The target was the ribonuclease VapC from Betaproteobacteria.

Target sequence: MIVDAGPLLALFNPADRHHQACVSFLRGNEVSLVTTWPVLTEVMHLLRYSVDAQLRLLSWIDRGGLAIAELEQGSIGAVAGLIDRYRDRPMDLADASVVQLAVQTGCREVLSIDSDFDIYRLPDGAWLANPLRDNTH

Starting minibinder sequence: NREFLEFLGDILELFMKKHEEMVEGVRKEGKDTKKARKANRKYRKLIEKAIKEWEKDMKKLEEEEANQ

Here is the predicted structure of the unmutated complex.
Amino acid sequence: MIVDAGPLLALFNPADRHHQACVSFLRGNEVSLVTTWPVLTEVMHLLRYSVDAQLRLLSWIDRGGLAIAELEQGSIGAVAGLIDRYRDRPMDLADASVVQLAVQTGCREVLSIDSDFDIYRLPDGAWLANPLRDNTH
Amino acid sequence: NREFLEFLGDILELFMKKHEEMVEGVRKEGKDTKKARKANRKYRKLIEKAIKEWEKDMKKLEEEEANQ
């Protein structure tokens, strides 16, 4: 299962309205969690107010709780194409990396808070599924 | 999932530590108003609720492991 930045950030803020939902989902989860380096970079940047928070996230990754996947070098053209396609609802690099990882791995599940993943379509026309809420397609 | 629950326990400890530091800082700077105290109590209740839910989750995990 691919993890976007939103759920990770929600874990670090007990006042986040999605905190409980993310904790409850991840507590019951038996599927391996994976994300991308652009997602990790975004989360680390938004946690820059606390080195202790950053180090706890990195420790969880180091213990195997969350894996970091590499994108193939040949994926850069596809990433650029995704960003260009969604100019009207701009895709940042982290969003594009998640969509491209889904293409690369065949995984269609993305744990996300952001509704923008509801609108992204894979090259084969498929949608991404968000386990935190019903598909709206 | 022991790895996730251990991670969650670590960040809940951090929340409480950071909250206590913020409350003390506000008090030392003379900014400990009624509004600030109310907001601090609300935030502390959120952390305590999260810890209580975490304790339930740890207890359930320990029971599941004992039954294996």

All structures and outcomes described here were predicted by computation, and none was measured in an assay.

## Candidate 1

With isoleucine 11 changed to tyrosine and isoleucine 47 to valine, the binder was predicted to hold the target far less firmly than the starting design, which remained the incumbent. Ile11, in the binder's first helix, had packed against target Leu11, Phe12 and Arg56, whereas Ile47, in the second, only grazed target Pro14. The variant could not be placed with confidence. A bulky tyrosine may have crowded the site, although neither substitution was tested alone.

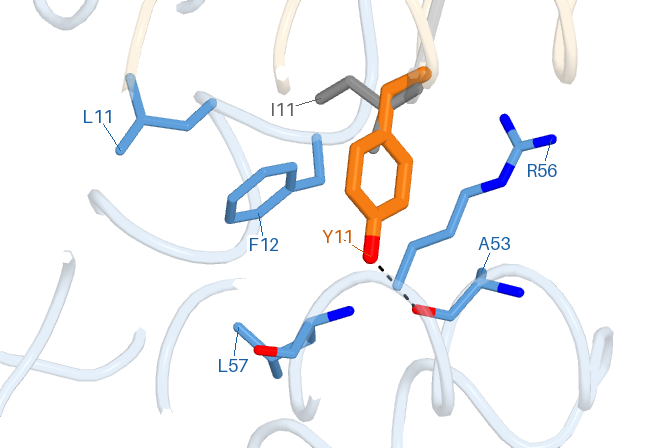
Isoleucine 11 to tyrosine, with the old side chain gray, the new one orange, and target residues including Leu11, Phe12 and Arg56 blue. Throughout, dashed lines are the polar contacts of just the one model drawn; only those that persist from model to model count as bonds in the text.

## Candidate 2

The binder carrying phenylalanine 4 to valine, leucine 5 to phenylalanine and glutamate 6 to leucine underperformed the incumbent in predicted binding. Its Phe4 had covered target Leu11, Val23, Leu26, Arg27 and Trp60, while Leu5 rested on target Arg27 and Glu6 brushed target Arg63. No reliable pose emerged. Valine was plausibly too short for that largely hydrophobic patch, but the other substitutions may have contributed.

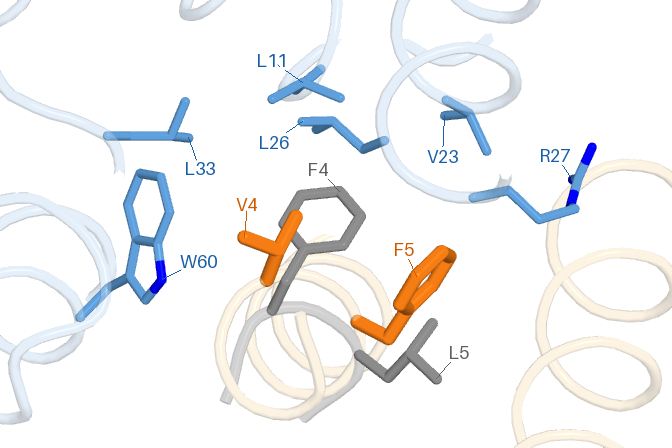
Phenylalanine 4 to valine and leucine 5 to phenylalanine, beside target Leu26, Arg27 and Trp60.

## Candidate 3

In the variant with phenylalanine 7 to glutamine and aspartate 57 to proline, the modelled association was far weaker than in the incumbent. Binder Phe7 had lain against target Phe12, Arg56 and Trp60, and binder Asp57 had formed a salt bridge with target Arg27. The new arrangement was uncertain, but either substitution could have been costly: glutamine put a polar group in place of an aromatic ring, and proline tends to break helices.

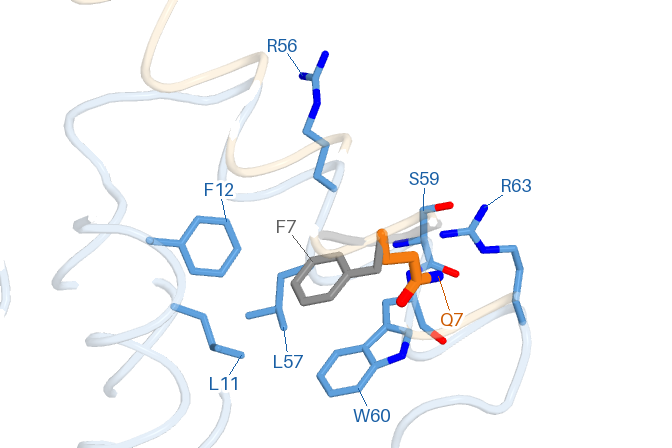
Phenylalanine 7 to glutamine, overlaid on the incumbent's pose near target Phe12, Arg56 and Trp60.

## Candidate 4

With phenylalanine 4 changed to leucine and phenylalanine 15 to threonine, the binder was expected to hold the target about as firmly, and the incumbent stayed. Leu4 retained target Leu26 and Trp60 from the patch that the ring had covered. Thr15 kept target Pro14 but lost Phe12. New packing elsewhere, including binder Phe7 on target Leu57 and binder Leu8 on target Leu11, may have compensated for the smaller side chains.

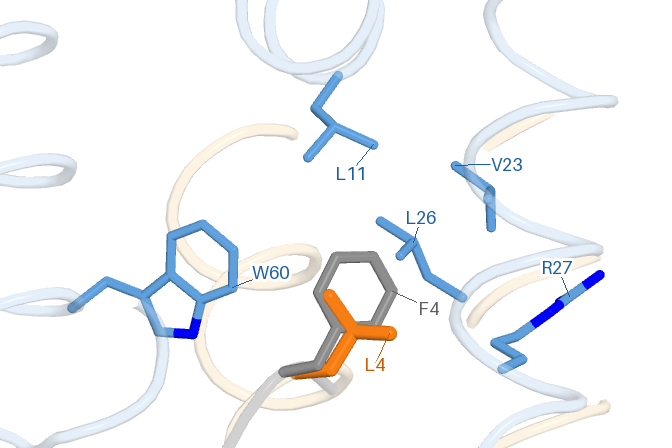
Phenylalanine 4 to leucine, among target Leu11, Val23, Leu26, Arg27 and Trp60.

## Candidate 5

The binder carrying isoleucine 11 to leucine far outperformed the incumbent in predicted binding and replaced it. Both side chains packed against target Leu11, Phe12 and Arg56, so the contacts did not explain the gain. Leucine branches farther from the backbone than isoleucine and generally suits a helix better. It may therefore have steadied the first helix or fitted the same hydrophobic surface more comfortably.

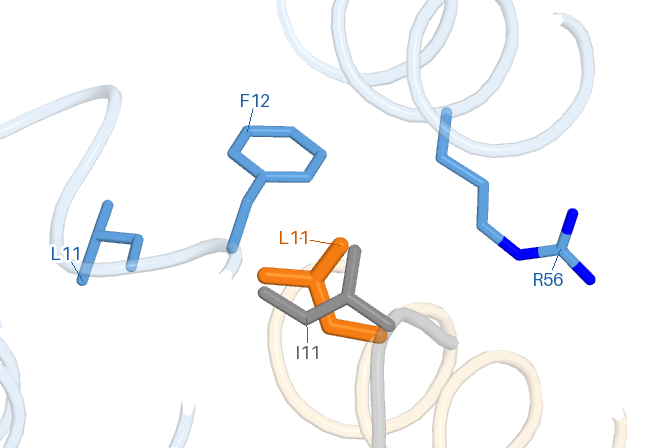
Isoleucine 11 to leucine, beside target Leu11, Phe12 and Arg56.

## Candidate 6

In the variant with asparagine 1 to arginine and leucine 14 to glutamine, computed binding was far weaker than in the incumbent. Asn1, at the binder's tip, had scarcely reached target Arg27 and Asn29, whereas binder Leu14 had packed against target Asp52, Ala53 and Arg56. The model gave no dependable pose. Lost nonpolar packing and a positive charge near target Arg27 were both possible causes.

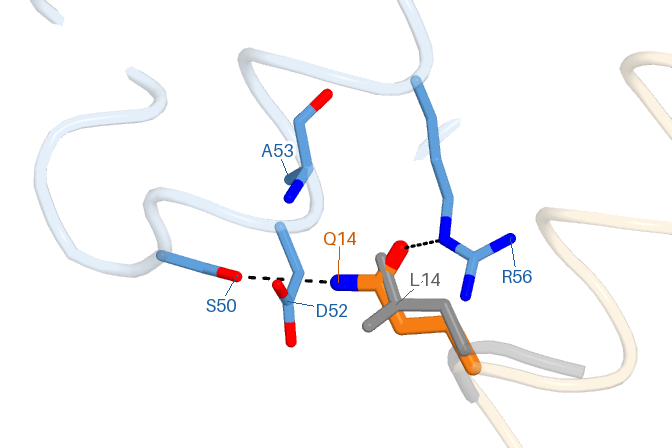
Leucine 14 to glutamine, near target Asp52, Ala53 and Arg56.

## Candidate 7

With asparagine 1 changed to tyrosine, leucine 11 to tyrosine and leucine 46 to methionine, the binder was predicted to hold the target far less firmly. Its Leu46 had rested on target Pro14 and Ala15, and its Leu11 on target Leu11, Phe12 and Arg56, while Asn1 was peripheral. As in candidate 1, a design with Tyr11 could not be confidently placed, which suggested crowding without proving it.

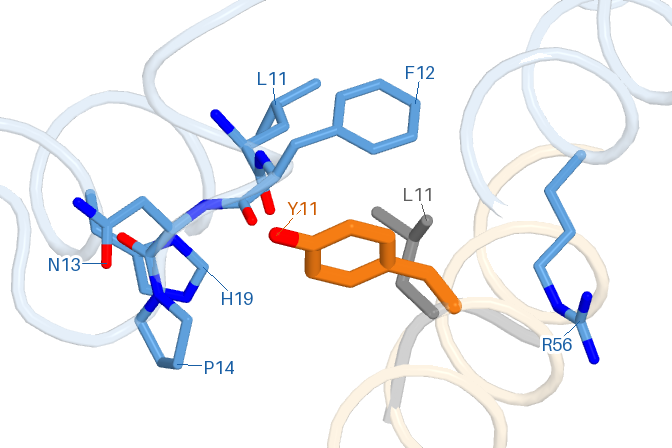
Leucine 11 to tyrosine, overlaid on the incumbent's pose near target Leu11, Phe12 and Arg56.

## Candidate 8

The binder carrying glutamate 3 to tyrosine, phenylalanine 4 to serine and glutamate 6 to aspartate fell far short of the incumbent in predicted binding. Tyr3 exchanged a salt bridge with target Arg63 for packing on Gly65, and binder Asp6 still only skimmed Arg63. Of the target patch beneath Phe4, Ser4 reached only Leu26. Binder Phe7 and Leu11 also lost target Arg56. Uncovering the hydrophobic patch probably contributed, as may the missing salt bridge.

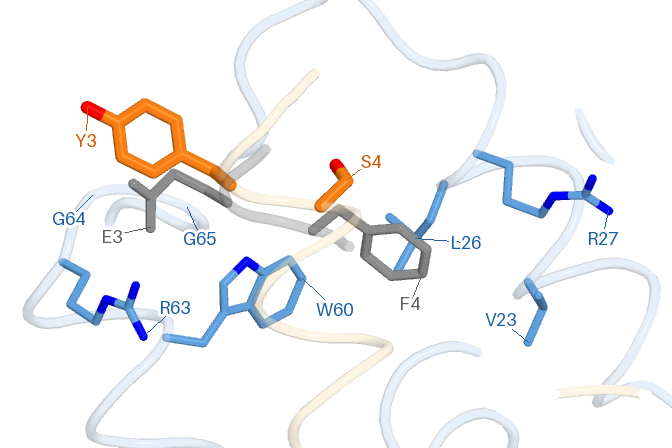
Phenylalanine 4 to serine and glutamate 3 to tyrosine, near target Leu26, Trp60, Arg63 and Gly65.

## Candidate 9

In the variant with leucine 14 to alanine and lysine 17 to arginine, the modelled association was far weaker than in the incumbent. Ala14 kept target Arg56 but no longer reached Asp52 or Ala53. Binder Lys17 had lightly touched target Asp52, whereas Arg17 brought its positive charge close to target Arg56. Reduced packing and charge repulsion were both plausible, and their effects could not be separated.

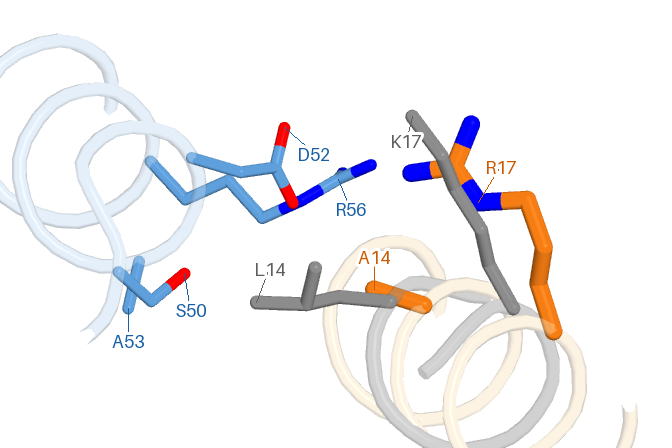
Leucine 14 to alanine and lysine 17 to arginine, beside target Asp52, Ala53 and Arg56.

## Candidate 10

With tyrosine 43 changed to methionine, the binder was expected to hold the target about as firmly, and the incumbent was retained. Tyr43, in the second helix, had packed against target Pro14, while Met43 only brushed Pro14 and Ala15. The ring's contact therefore appeared to contribute little.

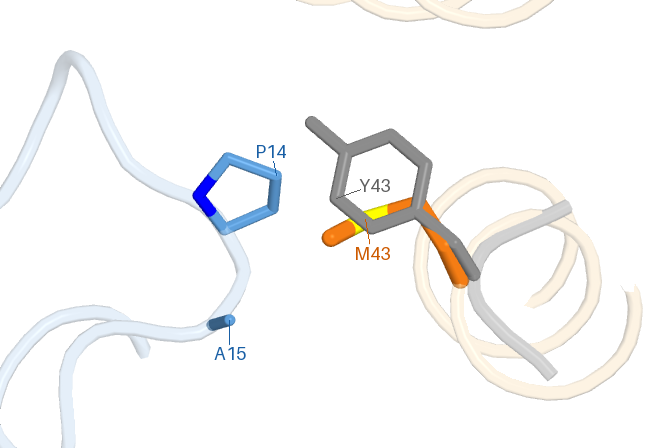
Tyrosine 43 to methionine, beside target Pro14 and Ala15.

## Candidate 11

The binder carrying glutamate 6 to glutamine, phenylalanine 7 to glutamate and aspartate 57 to serine greatly underperformed the incumbent in predicted binding. Glu6 had hardly touched target Arg63, but binder Phe7 had packed among target Phe12, Arg56 and Trp60, and binder Asp57 had paired with target Arg27. No trustworthy pose was found. Burying a carboxylate beside aromatic residues is usually costly, which made Glu7 a likely but unconfirmed cause.

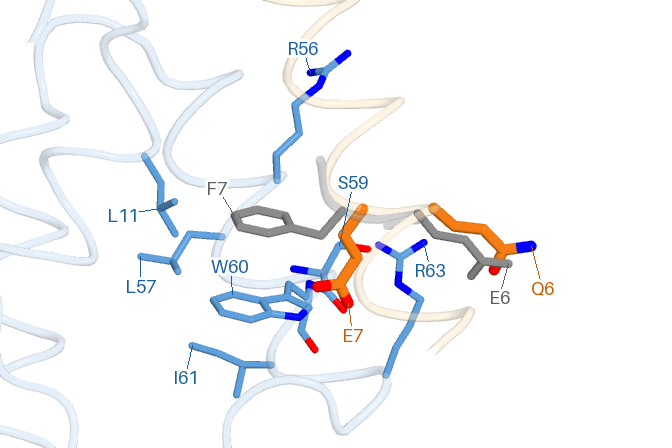
Phenylalanine 7 to glutamate and glutamate 6 to glutamine, overlaid on the incumbent's pose near target Arg56, Trp60 and Arg63.

## Candidate 12

In the variant with lysine 18 to glutamine and alanine 50 to aspartate, computed binding was stronger than in the incumbent, and both substitutions were carried forward. Gln18 traded a salt bridge with target Asp52 for a hydrogen bond to target Ser50. Binder Ala50 had made no consistent contact, whereas Asp50 formed hydrogen bonds with target His19 and Gln20. This polar attachment for the second helix may have helped, though the gain belonged to the pair.

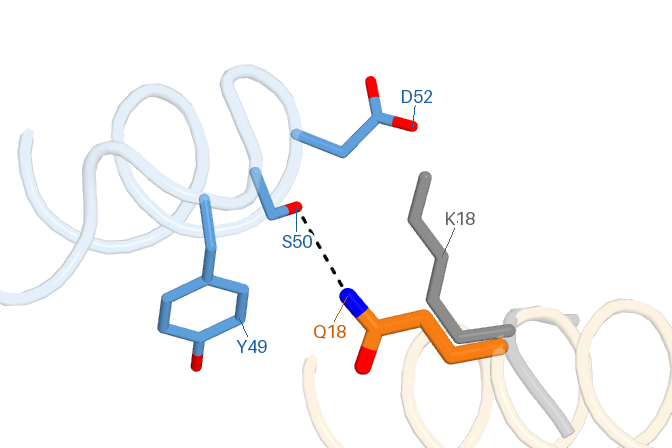
Lysine 18 to glutamine, near target Tyr49, Ser50 and Asp52.

## Candidate 13

With glutamate 3 changed to glutamine, phenylalanine 4 to methionine and aspartate 10 to tryptophan, the binder was predicted to hold the target far less firmly. Its Glu3 and Asp10 had both formed salt bridges with target Arg63, and Asp10 had also made a backbone hydrogen bond with target Arg56. The variant had no reliable pose. Removing both charges together with the ring that lay on target Leu26 and Trp60 may have loosened the first helix's hold.

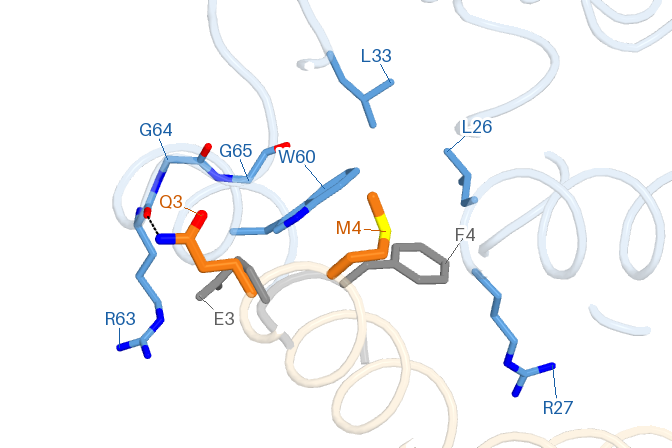
Phenylalanine 4 to methionine and glutamate 3 to glutamine, near target Leu26, Trp60 and Arg63.

## Candidate 14

The binder carrying only asparagine 1 to tyrosine fell far below the incumbent in predicted binding. Asn1 had merely grazed target Arg27, and the variant's placement was uncertain, so the contacts offered no explanation. The result also complicated candidates 6 and 7, whose losses might have arisen partly from their own substitutions at position 1.

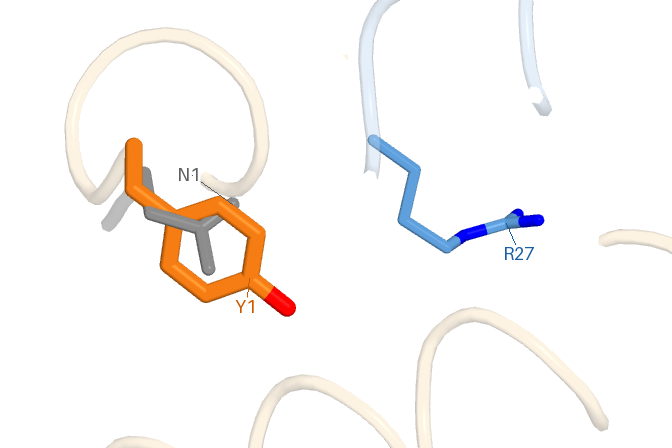
Asparagine 1 to tyrosine, beside target Arg27.

## Candidate 15

In the variant with phenylalanine 15 to leucine, glycine 25 to arginine and aspartate 57 to serine, the modelled association was stronger, and this design became the incumbent. Leu15 kept target Pro14 but released Phe12, and binder Ser57 replaced the salt bridge to target Arg27 with a hydrogen bond. Binder Glu6 took over from Glu3 in pairing with target Arg63, while binder Phe7 regained its packing on target Arg56.

Binder Arg25 made no steady contact, although replacing a flexible glycine may have stabilized the helix. No single substitution could be credited, but the presence of Ser57 here suggested that it had not been the main liability in candidate 11.

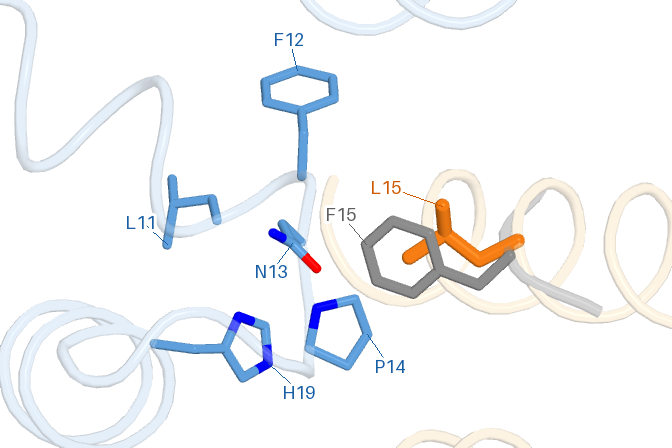
Phenylalanine 15 to leucine, near target Phe12, Pro14 and His19.

## Candidate 16

With phenylalanine 7 changed to leucine, the binder was expected to hold the target far less firmly. Leu7 still packed against target Arg56 and Trp60 but lost Phe12. Hydrophobic character alone thus seemed insufficient, and the reach and flat face of the ring were probably needed to engage both of the target's aromatic residues.

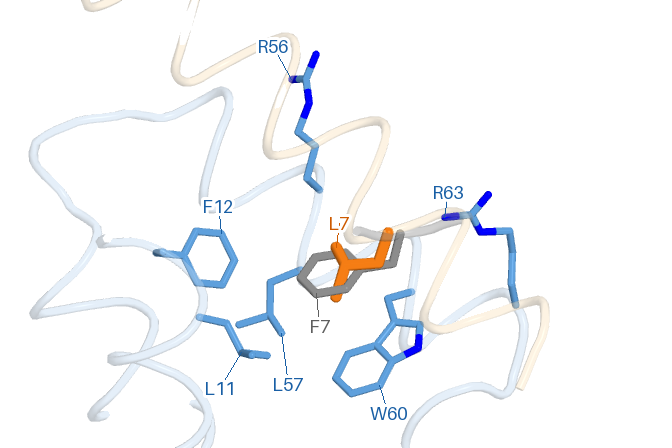
Phenylalanine 7 to leucine, among target Phe12, Arg56 and Trp60.

## Candidate 17

The binder carrying phenylalanine 7 to valine also greatly underperformed the incumbent in predicted binding. Phe7 had spanned target Phe12, Arg56 and Trp60, whereas the valine variant could not be positioned with confidence. Valine is shorter than leucine and less favorable in a helix, so the result supported the inferred need for a large ring.

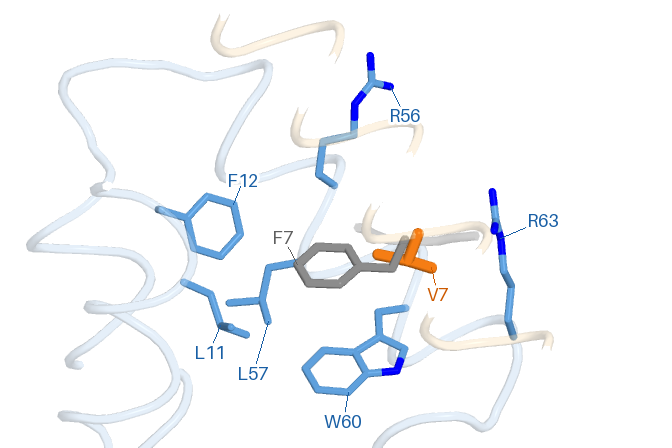
Phenylalanine 7 to valine, among target Phe12, Arg56 and Trp60.

## Candidate 18

In the valine 26 to leucine variant, computed binding was about as strong as in the incumbent, which was kept. Neither side chain made lasting contact with the target from this part of the first helix. A conservative substitution away from the interface apparently mattered little.

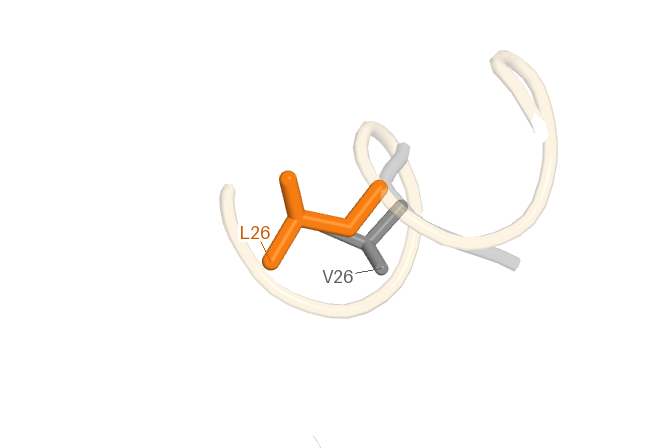
Valine 26 to leucine, with no target residue close enough to be drawn.

## Candidate 19

With leucine 15 changed to proline, the binder was predicted to hold the target far less firmly. Binder Pro15 still packed against target Pro14, and contacts elsewhere shifted only modestly, so they did not account for the loss. Proline lacks the backbone amide hydrogen needed for helical hydrogen bonding, and it probably strained the helix that carried most of the interface.

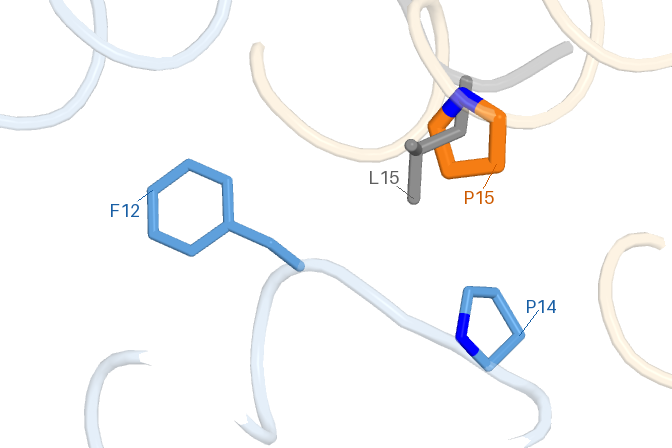
Leucine 15 to proline, beside target Phe12 and Pro14.

## The final design and the target's preferences

Candidate 15 was the best design overall, with a confidently modelled interface and far better predicted binding than the start. It carried isoleucine 11 to leucine, phenylalanine 15 to leucine, lysine 18 to glutamine, glycine 25 to arginine, alanine 50 to aspartate and aspartate 57 to serine.

Final sequence: NREFLEFLGDLLELLMKQHEEMVERVRKEGKDTKKARKANRKYRKLIEKDIKEWEKSMKKLEEEEANQ

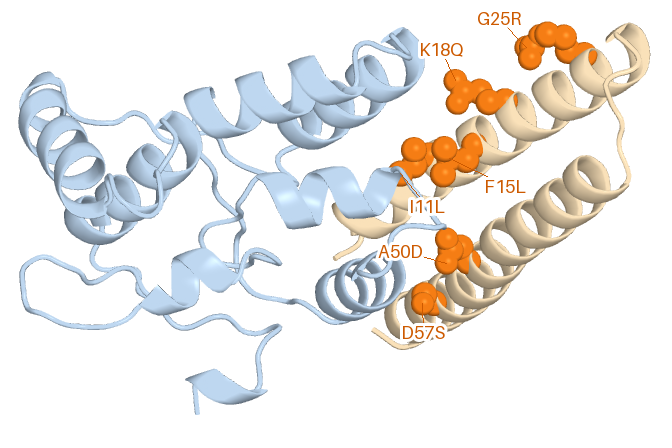
The final complex, with the target pale blue, the binder pale orange, and side chains that differ from the start as orange spheres.

The predictions favored a hydrophobic stripe along the binder's first helix, at positions 4, 7, 11 and 14. Position 7 called for phenylalanine against target Phe12, Arg56 and Trp60, and position 11 for leucine against target Leu11 and Phe12. Position 4 suited phenylalanine on target Leu26 and Trp60, with leucine tolerated in one combination, and position 14 suited leucine on target Asp52, Ala53 and Arg56. Binder positions 15 and 43, near target Pro14, did not appear to need aromatic rings.

Around this stripe, the favored design offered polar partners: Glu6 and Asp10 for target Arg63, Gln18 for target Ser50, Asp50 for target His19 and Gln20, and Ser57 for target Arg27. None of these was tested alone.

The predictions argued most directly against smaller aliphatic residues at binder position 7, proline at 15 and tyrosine at 1. Less certainly, because other substitutions accompanied them, they also disfavored tyrosine at 11 and small or polar side chains at 4, 7 and 14.